Engineer: A tryptophan in a loop stands out at the site on this target, a GFA family protein from Pseudomonas.

The target sequence is MTHSITTTGSCRCGAVAFELRAEPIITSACHCTGCQKMAASAFSLTALVLAEHFVLTRGTPVTGGLRGATRHLFCPDCLTWVFTRPDGNDTVIGVRSTLLENPERFRPFMETWTSEKLSWAATGAAHSFERFPEPHEYAALAEKYSQH

The starting design, an 86-residue minibinder, is GEEEEEQLDFFLNLLQAIALMIEDEEHRIEFVEMLIRFIFKQLKKLKESGASEEEIKRFKERAARVLREFEDESKKAKEAIKELEQ

Predicted starting complex, target first:
């Protein structure tokens, strides 16, 4: 048996709100230059969640960011980047970790694209990848995260 | 078995979603190439474990469907799909 934890989150202004009905699969930071620009930060932060566990509770986010197979969803009022959803695949959603209540619980467990990392940026992540994990490594990382 | 097949199917869908969330085309193509290698390693494991011909066929069809999202941007994905559909 697993414990279900409901965690809530919102954009900066509160117009878009959501809840998570279970723990994330894993939390991560991405250092790639695209994420630096998208987040206007040293890295982006993601809580990867099963899509069935993510529920919008207030507001209607709008698509933004880049054109492509991935939809990035923003608050239409304050422009907070809230989550990312791939088109045609509703398995998982990437939620911005710091929008979650008690964001210290969601520090990045892994980090990707350290080959593009700003030299002064540190995340404290337990697992670092110059690019990204091999596909077979994701299962082991998710298991370690669930036990963390 | 059916549980192991369902877990592998879920994992393929998870990996596809991860790839689709990689915005940079060159980064995404690199990940997809690793995904292709993973798929063929799993296919080899299925054959070596004595999986039925029907189970192997279902895996090939799902893997091809997963890779089809990337066939326009990746020659290796196109080639992998053709091999899986044989």
């Amino acid at each position: 048996m697993t414990h279900s934890i409901t965690t809530t989150g919102s954009c900066r202004c509160g117009a878009v709100a959501f809840e998570l009905r279970a723990e994330p699969i894993i939390t991560s930071a991405c250092h790639c230059t695209g994420c630096q620009k998208m987040a206007a930060s040293a890295f982006s932060l993601t809580a990867l969640v099963l899509a069935e566990h993510f529920v919008l509770t207030r507001g209607t986010p709008v698509t933004g960011g880049l054109r492509g197979a991935t939809r990035h969803l923003f608050c239409p009022d304050c422009l907070t980047w809230v989550f990312t959803r791939p088109d045609g695949n509703d398995t998982v959603i990437g939620v911005r970790s710091t929008l979650l209540e008690n964001p210290e619980r969601f520090r990045p467990f892994m980090e990707t694209w350290t080959s593009e990392k700003l030299s002064w940026a540190a995340t404290g992540a337990a697992h670092s990848f110059e690019r990204f994990p091999e596909p077979h490594e994701y299962a082991a990382l998710a298991e370690k995260y669930s036990q963390h | 078995g059916e549980e192991e097949e369902e877990q592998l199917d879920f994992f393929l869908n998870l990996l596809q979603a991860i790839a689709l969330m990689i915005e940079d085309e060159e980064h995404r193509i690199e990940f997809v190439e690793m995904l292709i290698r993973f798929i063929f390693k799993q296919l080899k494991k299925l054959k070596e474990s004595g999986a039925s011909e029907e189970e192997i066929k279902r895996f090939k069809e799902r893997a091809a469907r997963v890779l089809r999202e990337f066939e326009d941007e990746s020659k290796k994905a196109k080639e992998a799909i053709k091999e899986l559909e044989q």

How do they meet?

Analyst: The binder's first two helices and their connecting loop lie across the target's strands, loops and a helix, reaching that tryptophan, Trp113. Every structure and binding outcome here is computed rather than measured.

Engineer: In the first round, what happens to binding when the binder carries H27K?

Analyst: Binding is predicted to improve. In the binder's second helix, His27 rests against the target's Trp113 and hydrogen-bonds to Glu116. Lysine keeps Trp113, adds Cys32 and Phe132, and forms a salt bridge with Glu116. Its long chain and positive tip seem to suit aromatic rings beside an acid. This becomes the working design.

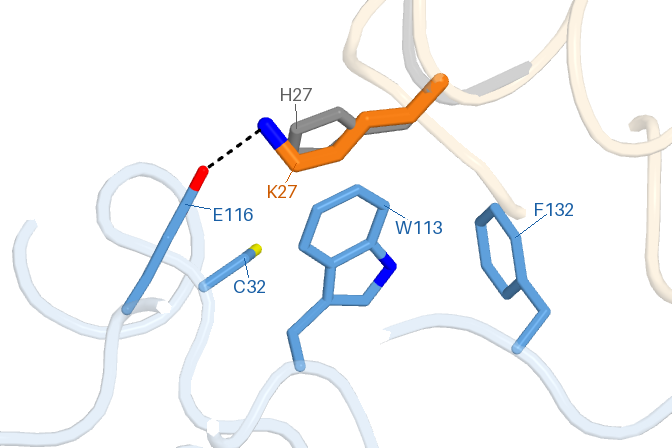
H27K beside Cys32, Trp113, Glu116 and Phe132, with the old side chain gray, the new one orange and target residues blue. Dashes in these pictures mark polar contacts in a single prediction; the text goes by what most predictions agree on, which may be fewer bonds.

Engineer: Does K41Q strengthen or weaken the complex?

Analyst: Neither, by prediction. At this position, further along the second helix, neither lysine nor glutamine holds a lasting contact with the target. Lys41 stays.

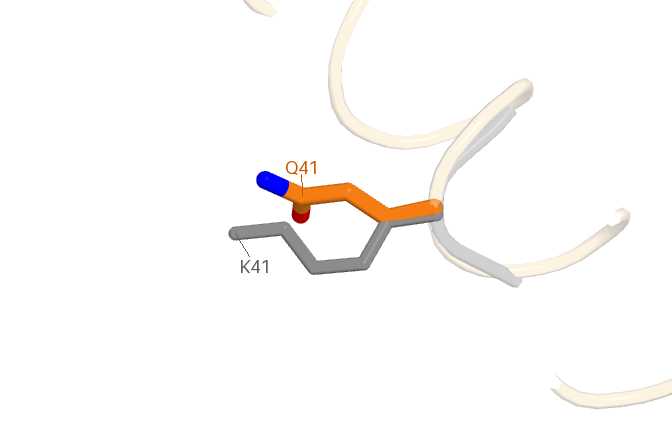
K41Q, with no target residue near enough to draw.

Engineer: Would ordering L35A give me a better binder?

Analyst: No, a computationally equivalent one. The binder's Leu35 only grazes the target's Pro135, as does alanine, so its bulk apparently adds little to the interface. Leucine stays.

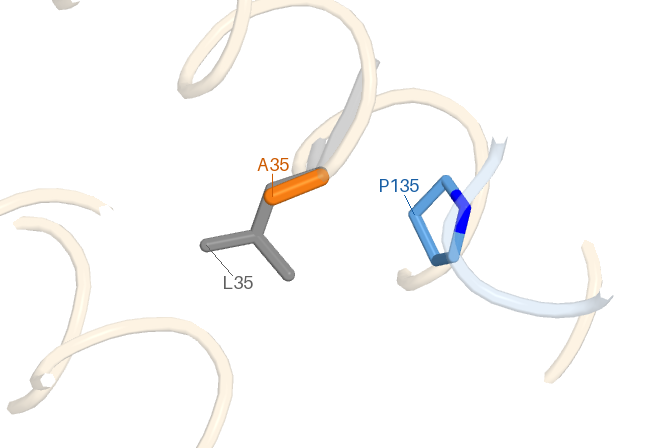
L35A near the target's Pro135.

Engineer: Does L15F favour binding or disfavour it?

Analyst: Neither, the prediction suggests. In the first helix, phenylalanine reaches the target's Tyr138 as well as Pro135, but the binder's Phe11 loses both. That looks like an even trade, and Leu15 stays.

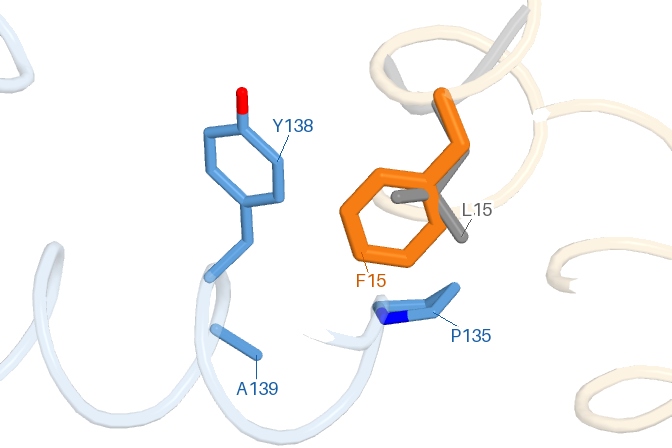
L15F with the target's Pro135, Tyr138 and Ala139.

Engineer: What happens to binding with E23R?

Analyst: It is predicted to deteriorate sharply. Glu23, in the binder's loop, lies against the target's Leu66, Thr70 and His72, hydrogen-bonding to the histidine. Arginine reaches the target's Met38 but gives up Thr70 and that bond, while the binder's Ile22 and Lys27 lose Phe132. A long, positive side chain may unsettle the loop. Glu23 stays.

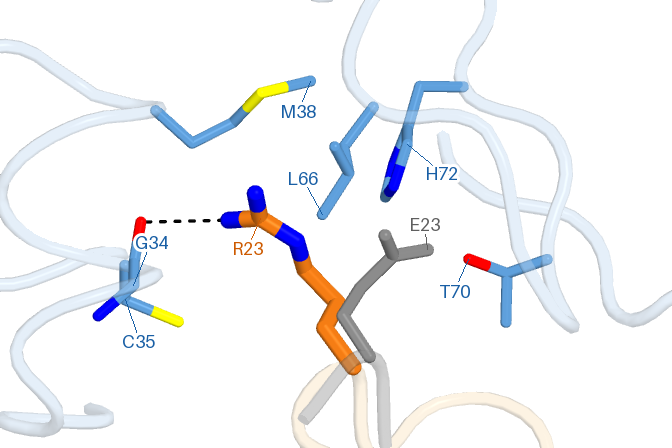
E23R among the target's Met38, Leu66, Thr70 and His72.

Engineer: Does F11Y+N13Y+K27V strengthen or weaken the complex?

Analyst: It weakens the modelled complex greatly and is dropped. The binder's Tyr11 hydrogen-bonds to the target's Glu143 but leaves Pro135 and Tyr138, which phenylalanine covers. Tyr13 lacks asparagine's backbone bond to the target's Asn89, and Val27 loses Cys32 and the Glu116 salt bridge. Any of these could contribute.

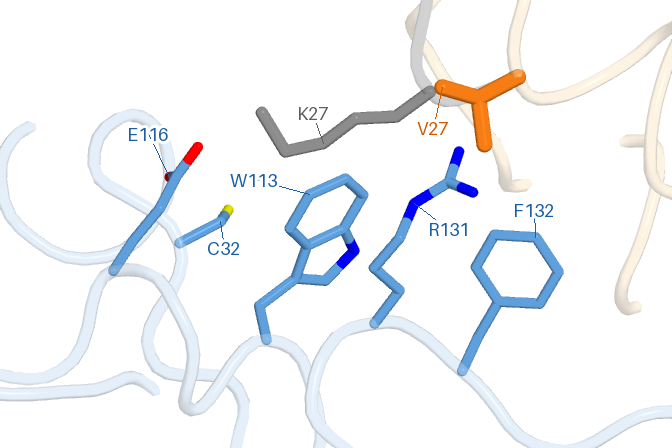
K27V with the target's Cys32, Trp113, Glu116 and Phe132.

Engineer: Would ordering I18M+I22L+E30P give me a better binder?

Analyst: No, a worse one is predicted, so the working design stands. The binder's Met18 keeps isoleucine's contact with the target's Tyr138, but Leu22 slips off Phe132. Pro30 touches Phe132 yet sacrifices glutamate's salt bridge to Arg131. Proline may also strain the second helix, though its share is unresolved.

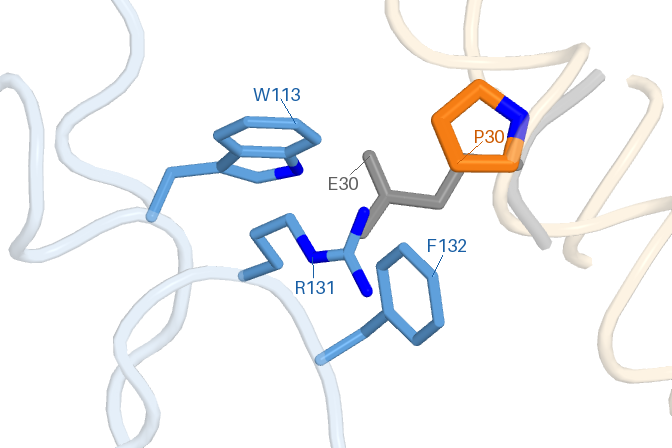
E30P near the target's Trp113, Arg131 and Phe132.

Engineer: Does N13Y+E23I+F38M favour binding or disfavour it?

Analyst: Neither in the model, and none is kept. The binder's Tyr13 retains the backbone bond to the target's Asn89, and methionine takes over phenylalanine's contacts with Pro135 and His136. Ile23 loses Thr70 and the His72 hydrogen bond but gains the target's Cys35 and Met38. Hydrophobic packing may compensate, so an acid seems optional here.

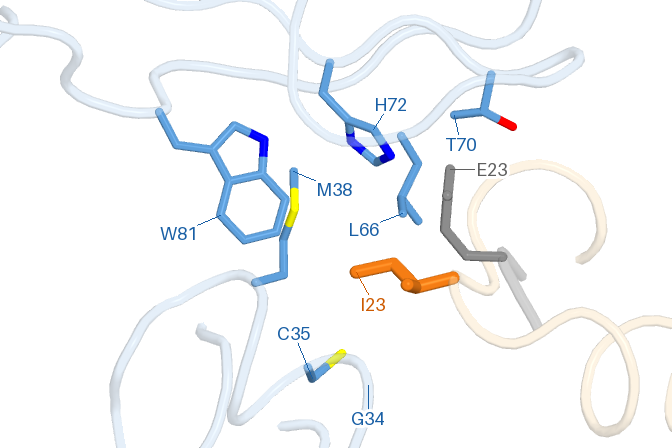
E23I among the target's Cys35, Met38, Leu66, Thr70 and His72.

Engineer: What happens to binding with A17Y+M21W+I22W?

Analyst: Predicted binding falls steeply, and the set is discarded. The binder's Met21 nestles against the target's Leu48, Pro86, Val92 and Ile93. Tyr17, replacing an alanine beside Asn89, takes over much of that patch, while Trp21 lies against Cys35, Trp81 and Thr84 instead. Trp22 keeps Phe132 and adds Trp113, but the binder's Lys27 loses Phe132. Together, the large rings probably crowd the interface.

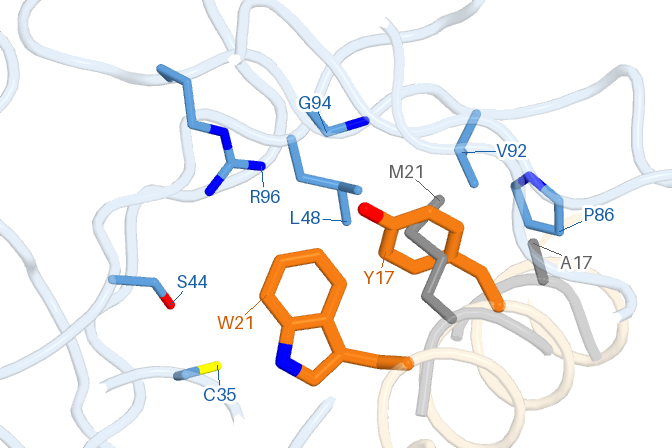
M21W and A17Y with the target's Cys35, Leu48, Pro86, Val92 and Gly94.

Engineer: Does Q16I+A17L+F38D strengthen or weaken the complex?

Analyst: It is expected to weaken it severely, so none carries forward. The binder's Ile16 loses glutamine's hydrogen bond to the target's Asn89. Leu17 adds Thr91 and Val92, but the binder's Phe10 and Asn13 lose their contacts. Asp38 bonds to the backbone of the target's His136, yet leaves Pro135 and brings negative charge near Glu134. Crowding and repulsion are both plausible causes.

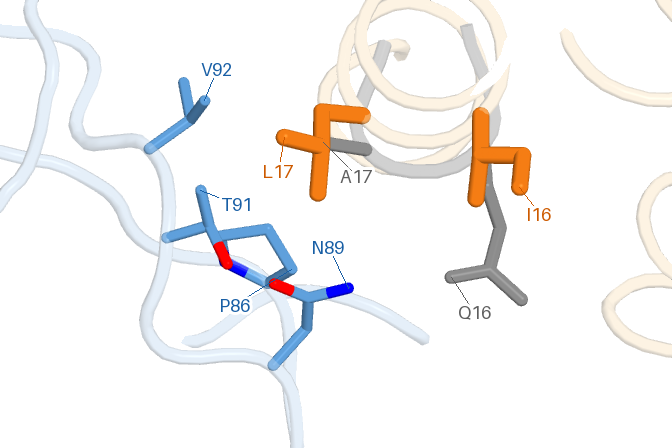
A17L and Q16I by the target's Pro86, Asn89, Thr91 and Val92.

Engineer: Would ordering A17G give me a better binder?

Analyst: No, the prediction is for an equivalent one. Glycine merely brushes the target's Asn89, where alanine sits snugly. The binder's Ile18 gains the target's Leu48 while Phe11 loses Tyr138. The methyl group seems dispensable, but Ala17 stays.

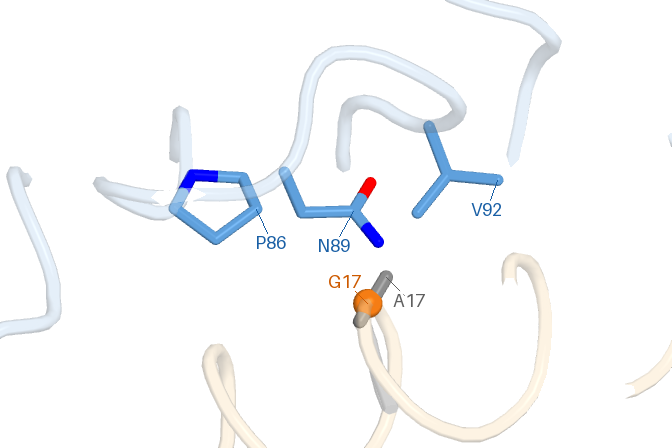
A17G near the target's Pro86, Asn89 and Val92.

Engineer: Does F10Y+F11W+I22F favour binding or disfavour it?

Analyst: It disfavours predicted binding and is set aside. The binder's Phe10 rests on the target's Leu50 and Thr91, whereas tyrosine hardly engages. Trp11 trades Pro135 for Ala142, and Phe22 holds Phe132 while the binder's Lys27 loses it. The larger side chains may fit less well, though none is isolated.

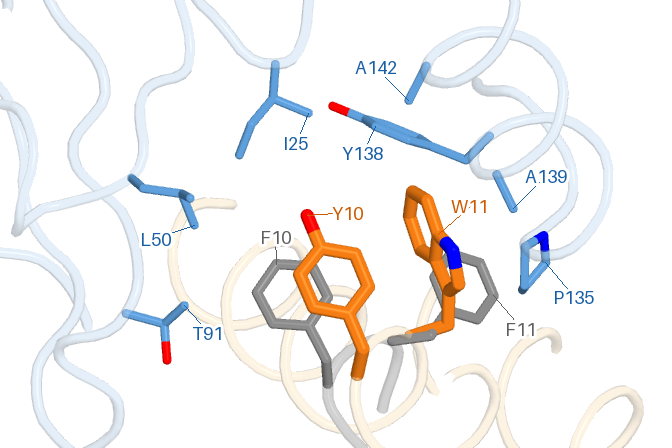
F11W and F10Y with the target's Leu50, Thr91, Pro135, Tyr138 and Ala142.

Engineer: What happens to binding with N13A?

Analyst: It probably stays level, according to the model. The binder's bond to the target's Asn89 runs through the backbone, so alanine preserves it, and also touches Thr91. Asn13 stays.

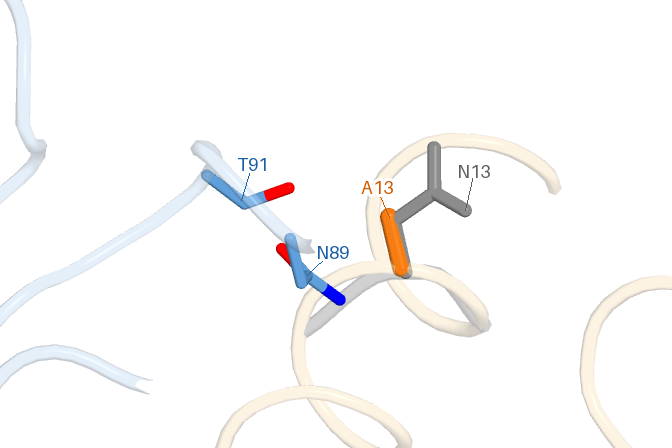
N13A beside the target's Asn89 and Thr91.

Engineer: Does A17S strengthen or weaken the complex?

Analyst: The computation says neither. Serine adds hydrogen bonds to the target's backbone at Asn89, Thr91 and Val92, perhaps only repaying the cost of taking its hydroxyl out of water. Alanine remains.

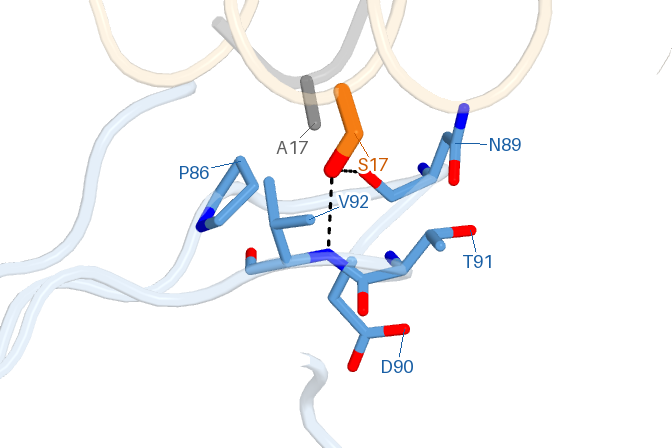
A17S against the target's Asn89, Thr91 and Val92.

Engineer: Would ordering L14I+A17G+E23D give me a better binder?

Analyst: Yes, a better one is predicted, and all three enter the working design. The binder's Ile14 keeps leucine's contact with the target's Val92, and Gly17 only skims the surface. Asp23 retains glutamate's contacts and hydrogen-bonds to the target's Thr70 as well as His72. The shorter acid may anchor the loop better. A17G alone makes no clear difference, but credit cannot be assigned within the combination.

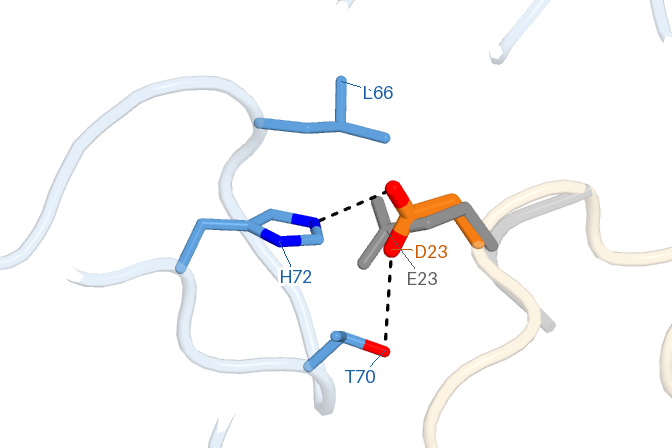
E23D with the target's Leu66, Thr70 and His72.

Engineer: Does E25K+L35I+E54G favour binding or disfavour it?

Analyst: Neither, going by the prediction. Binder positions 25 and 54, in the second and third helices, have no stable target contact before or after. Ile35, like leucine, only grazes the target's Pro135. None is adopted.

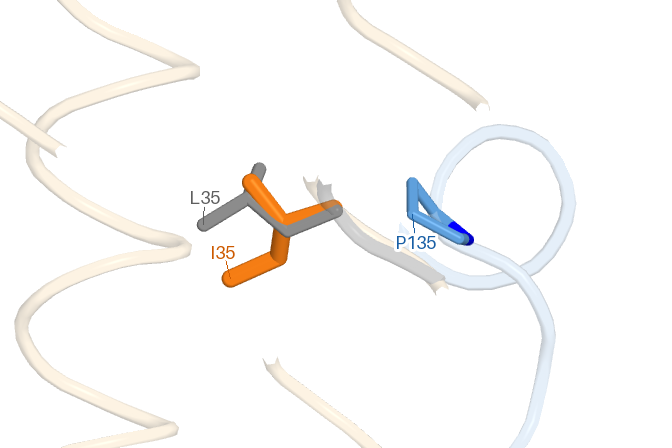
L35I near the target's Pro135.

Engineer: What happens to binding with E25K alone?

Analyst: It is expected to stay level. Neither side chain engages the target, which presumably explains why reversing the charge matters little. Glu25 stays.

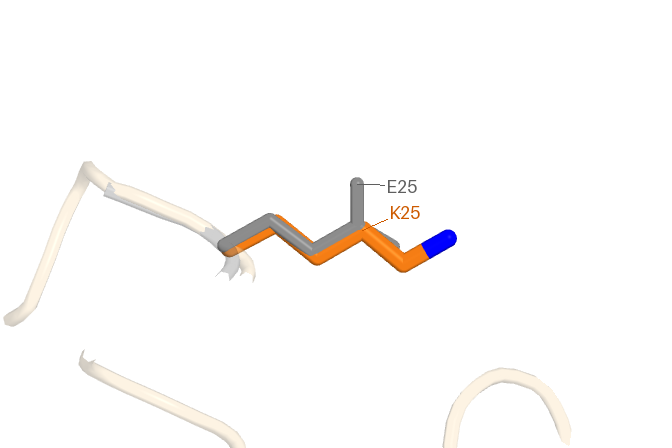
E25K, with no target residue within drawing range.

Engineer: Does K27L+M34F+L35S strengthen or weaken the complex?

Analyst: It weakens it drastically in the prediction and is rejected. No reliable bound arrangement emerges, so new contacts cannot explain the result. Leucine cannot make the salt bridge from the binder's Lys27 to the target's Glu116. Phenylalanine replaces the flexible Met34 that lies along the target's Phe132, Glu134 and Pro135, and serine puts a polar group at marginal position 35.

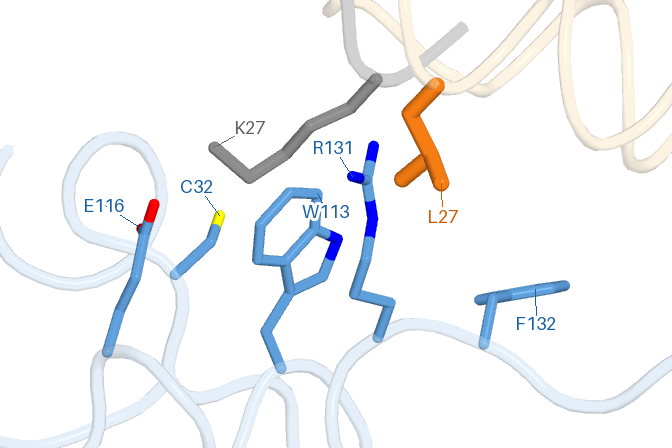
K27L with the target's Cys32, Trp113, Glu116 and Phe132.

Engineer: Would ordering L15H+L20Y+M34Y give me a better binder?

Analyst: No, a much worse one is predicted, and it is not kept. The binder's His15 holds the target's Pro135 but loses Tyr138. Tyr20 retains leucine's contacts and adds Ala69 and Asn89, while Tyr34 bonds to Arg131 but leaves Pro135. The binder's Asp23 also loses its bond to Thr70, and Ile22 and Lys27 lose Phe132. The additions apparently cannot offset these losses.

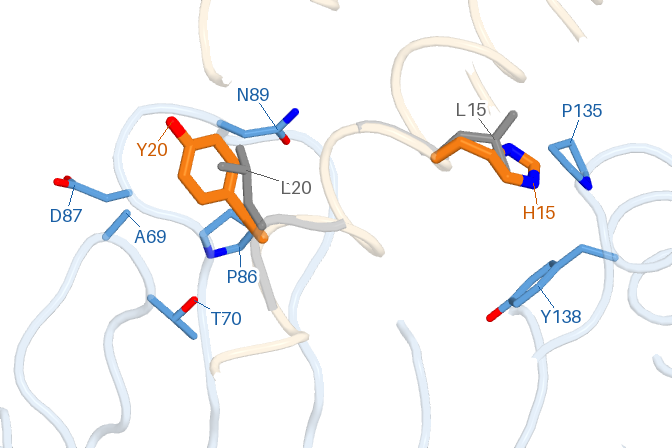
L20Y and L15H with the target's Ala69, Thr70, Pro86, Asn89, Pro135 and Tyr138.

Engineer: Which design is best overall?

Analyst: The one carrying L14I+A17G+H27K+E23D, with a confidently modelled interface and better predicted binding than the start.

Its sequence is GEEEEEQLDFFLNILQGIALMIDDEEKRIEFVEMLIRFIFKQLKKLKESGASEEEIKRFKERAARVLREFEDESKKAKEAIKELEQ

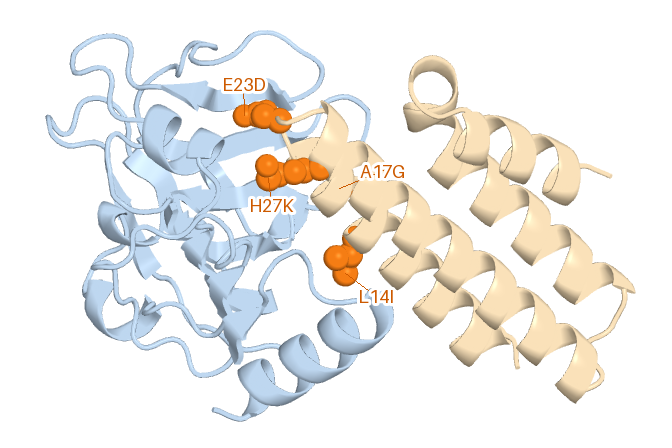
The whole final complex, with the target pale blue, the binder pale orange and side chains that differ from the start as orange spheres.

Engineer: What does this target want from a binder?

Analyst: The predictions favour broad hydrophobic coverage with well-placed charges. The binder's Phe10, Ile14, Ile18 and Met21 cover the target's strands around Leu48, Leu50 and Val92. Its Phe11, Leu15, Ile22, Phe31, Met34 and Phe38 cover the stretch from Phe132 to Ala139.

Lysine at binder position 27, against the target's Trp113 and Glu116, has the clearest individual support. Position 23 suits a short acid facing Thr70 and His72, though isoleucine is tolerated in combination. The binder's Glu30 pairs with Arg131, and Gln16 bonds to Asn89. Position 17 accepts glycine, alanine or serine, while 13, 25, 35 and 41 allow some variation.

The predictions argue directly against arginine at 23. With less certainty, since the substitutions come in groups, they discourage bulk at 17, larger rings at 10 and 11, aromatics at 21, 22 and 34, proline at 30, an acid at 38, and trading Lys27 for a hydrophobic residue.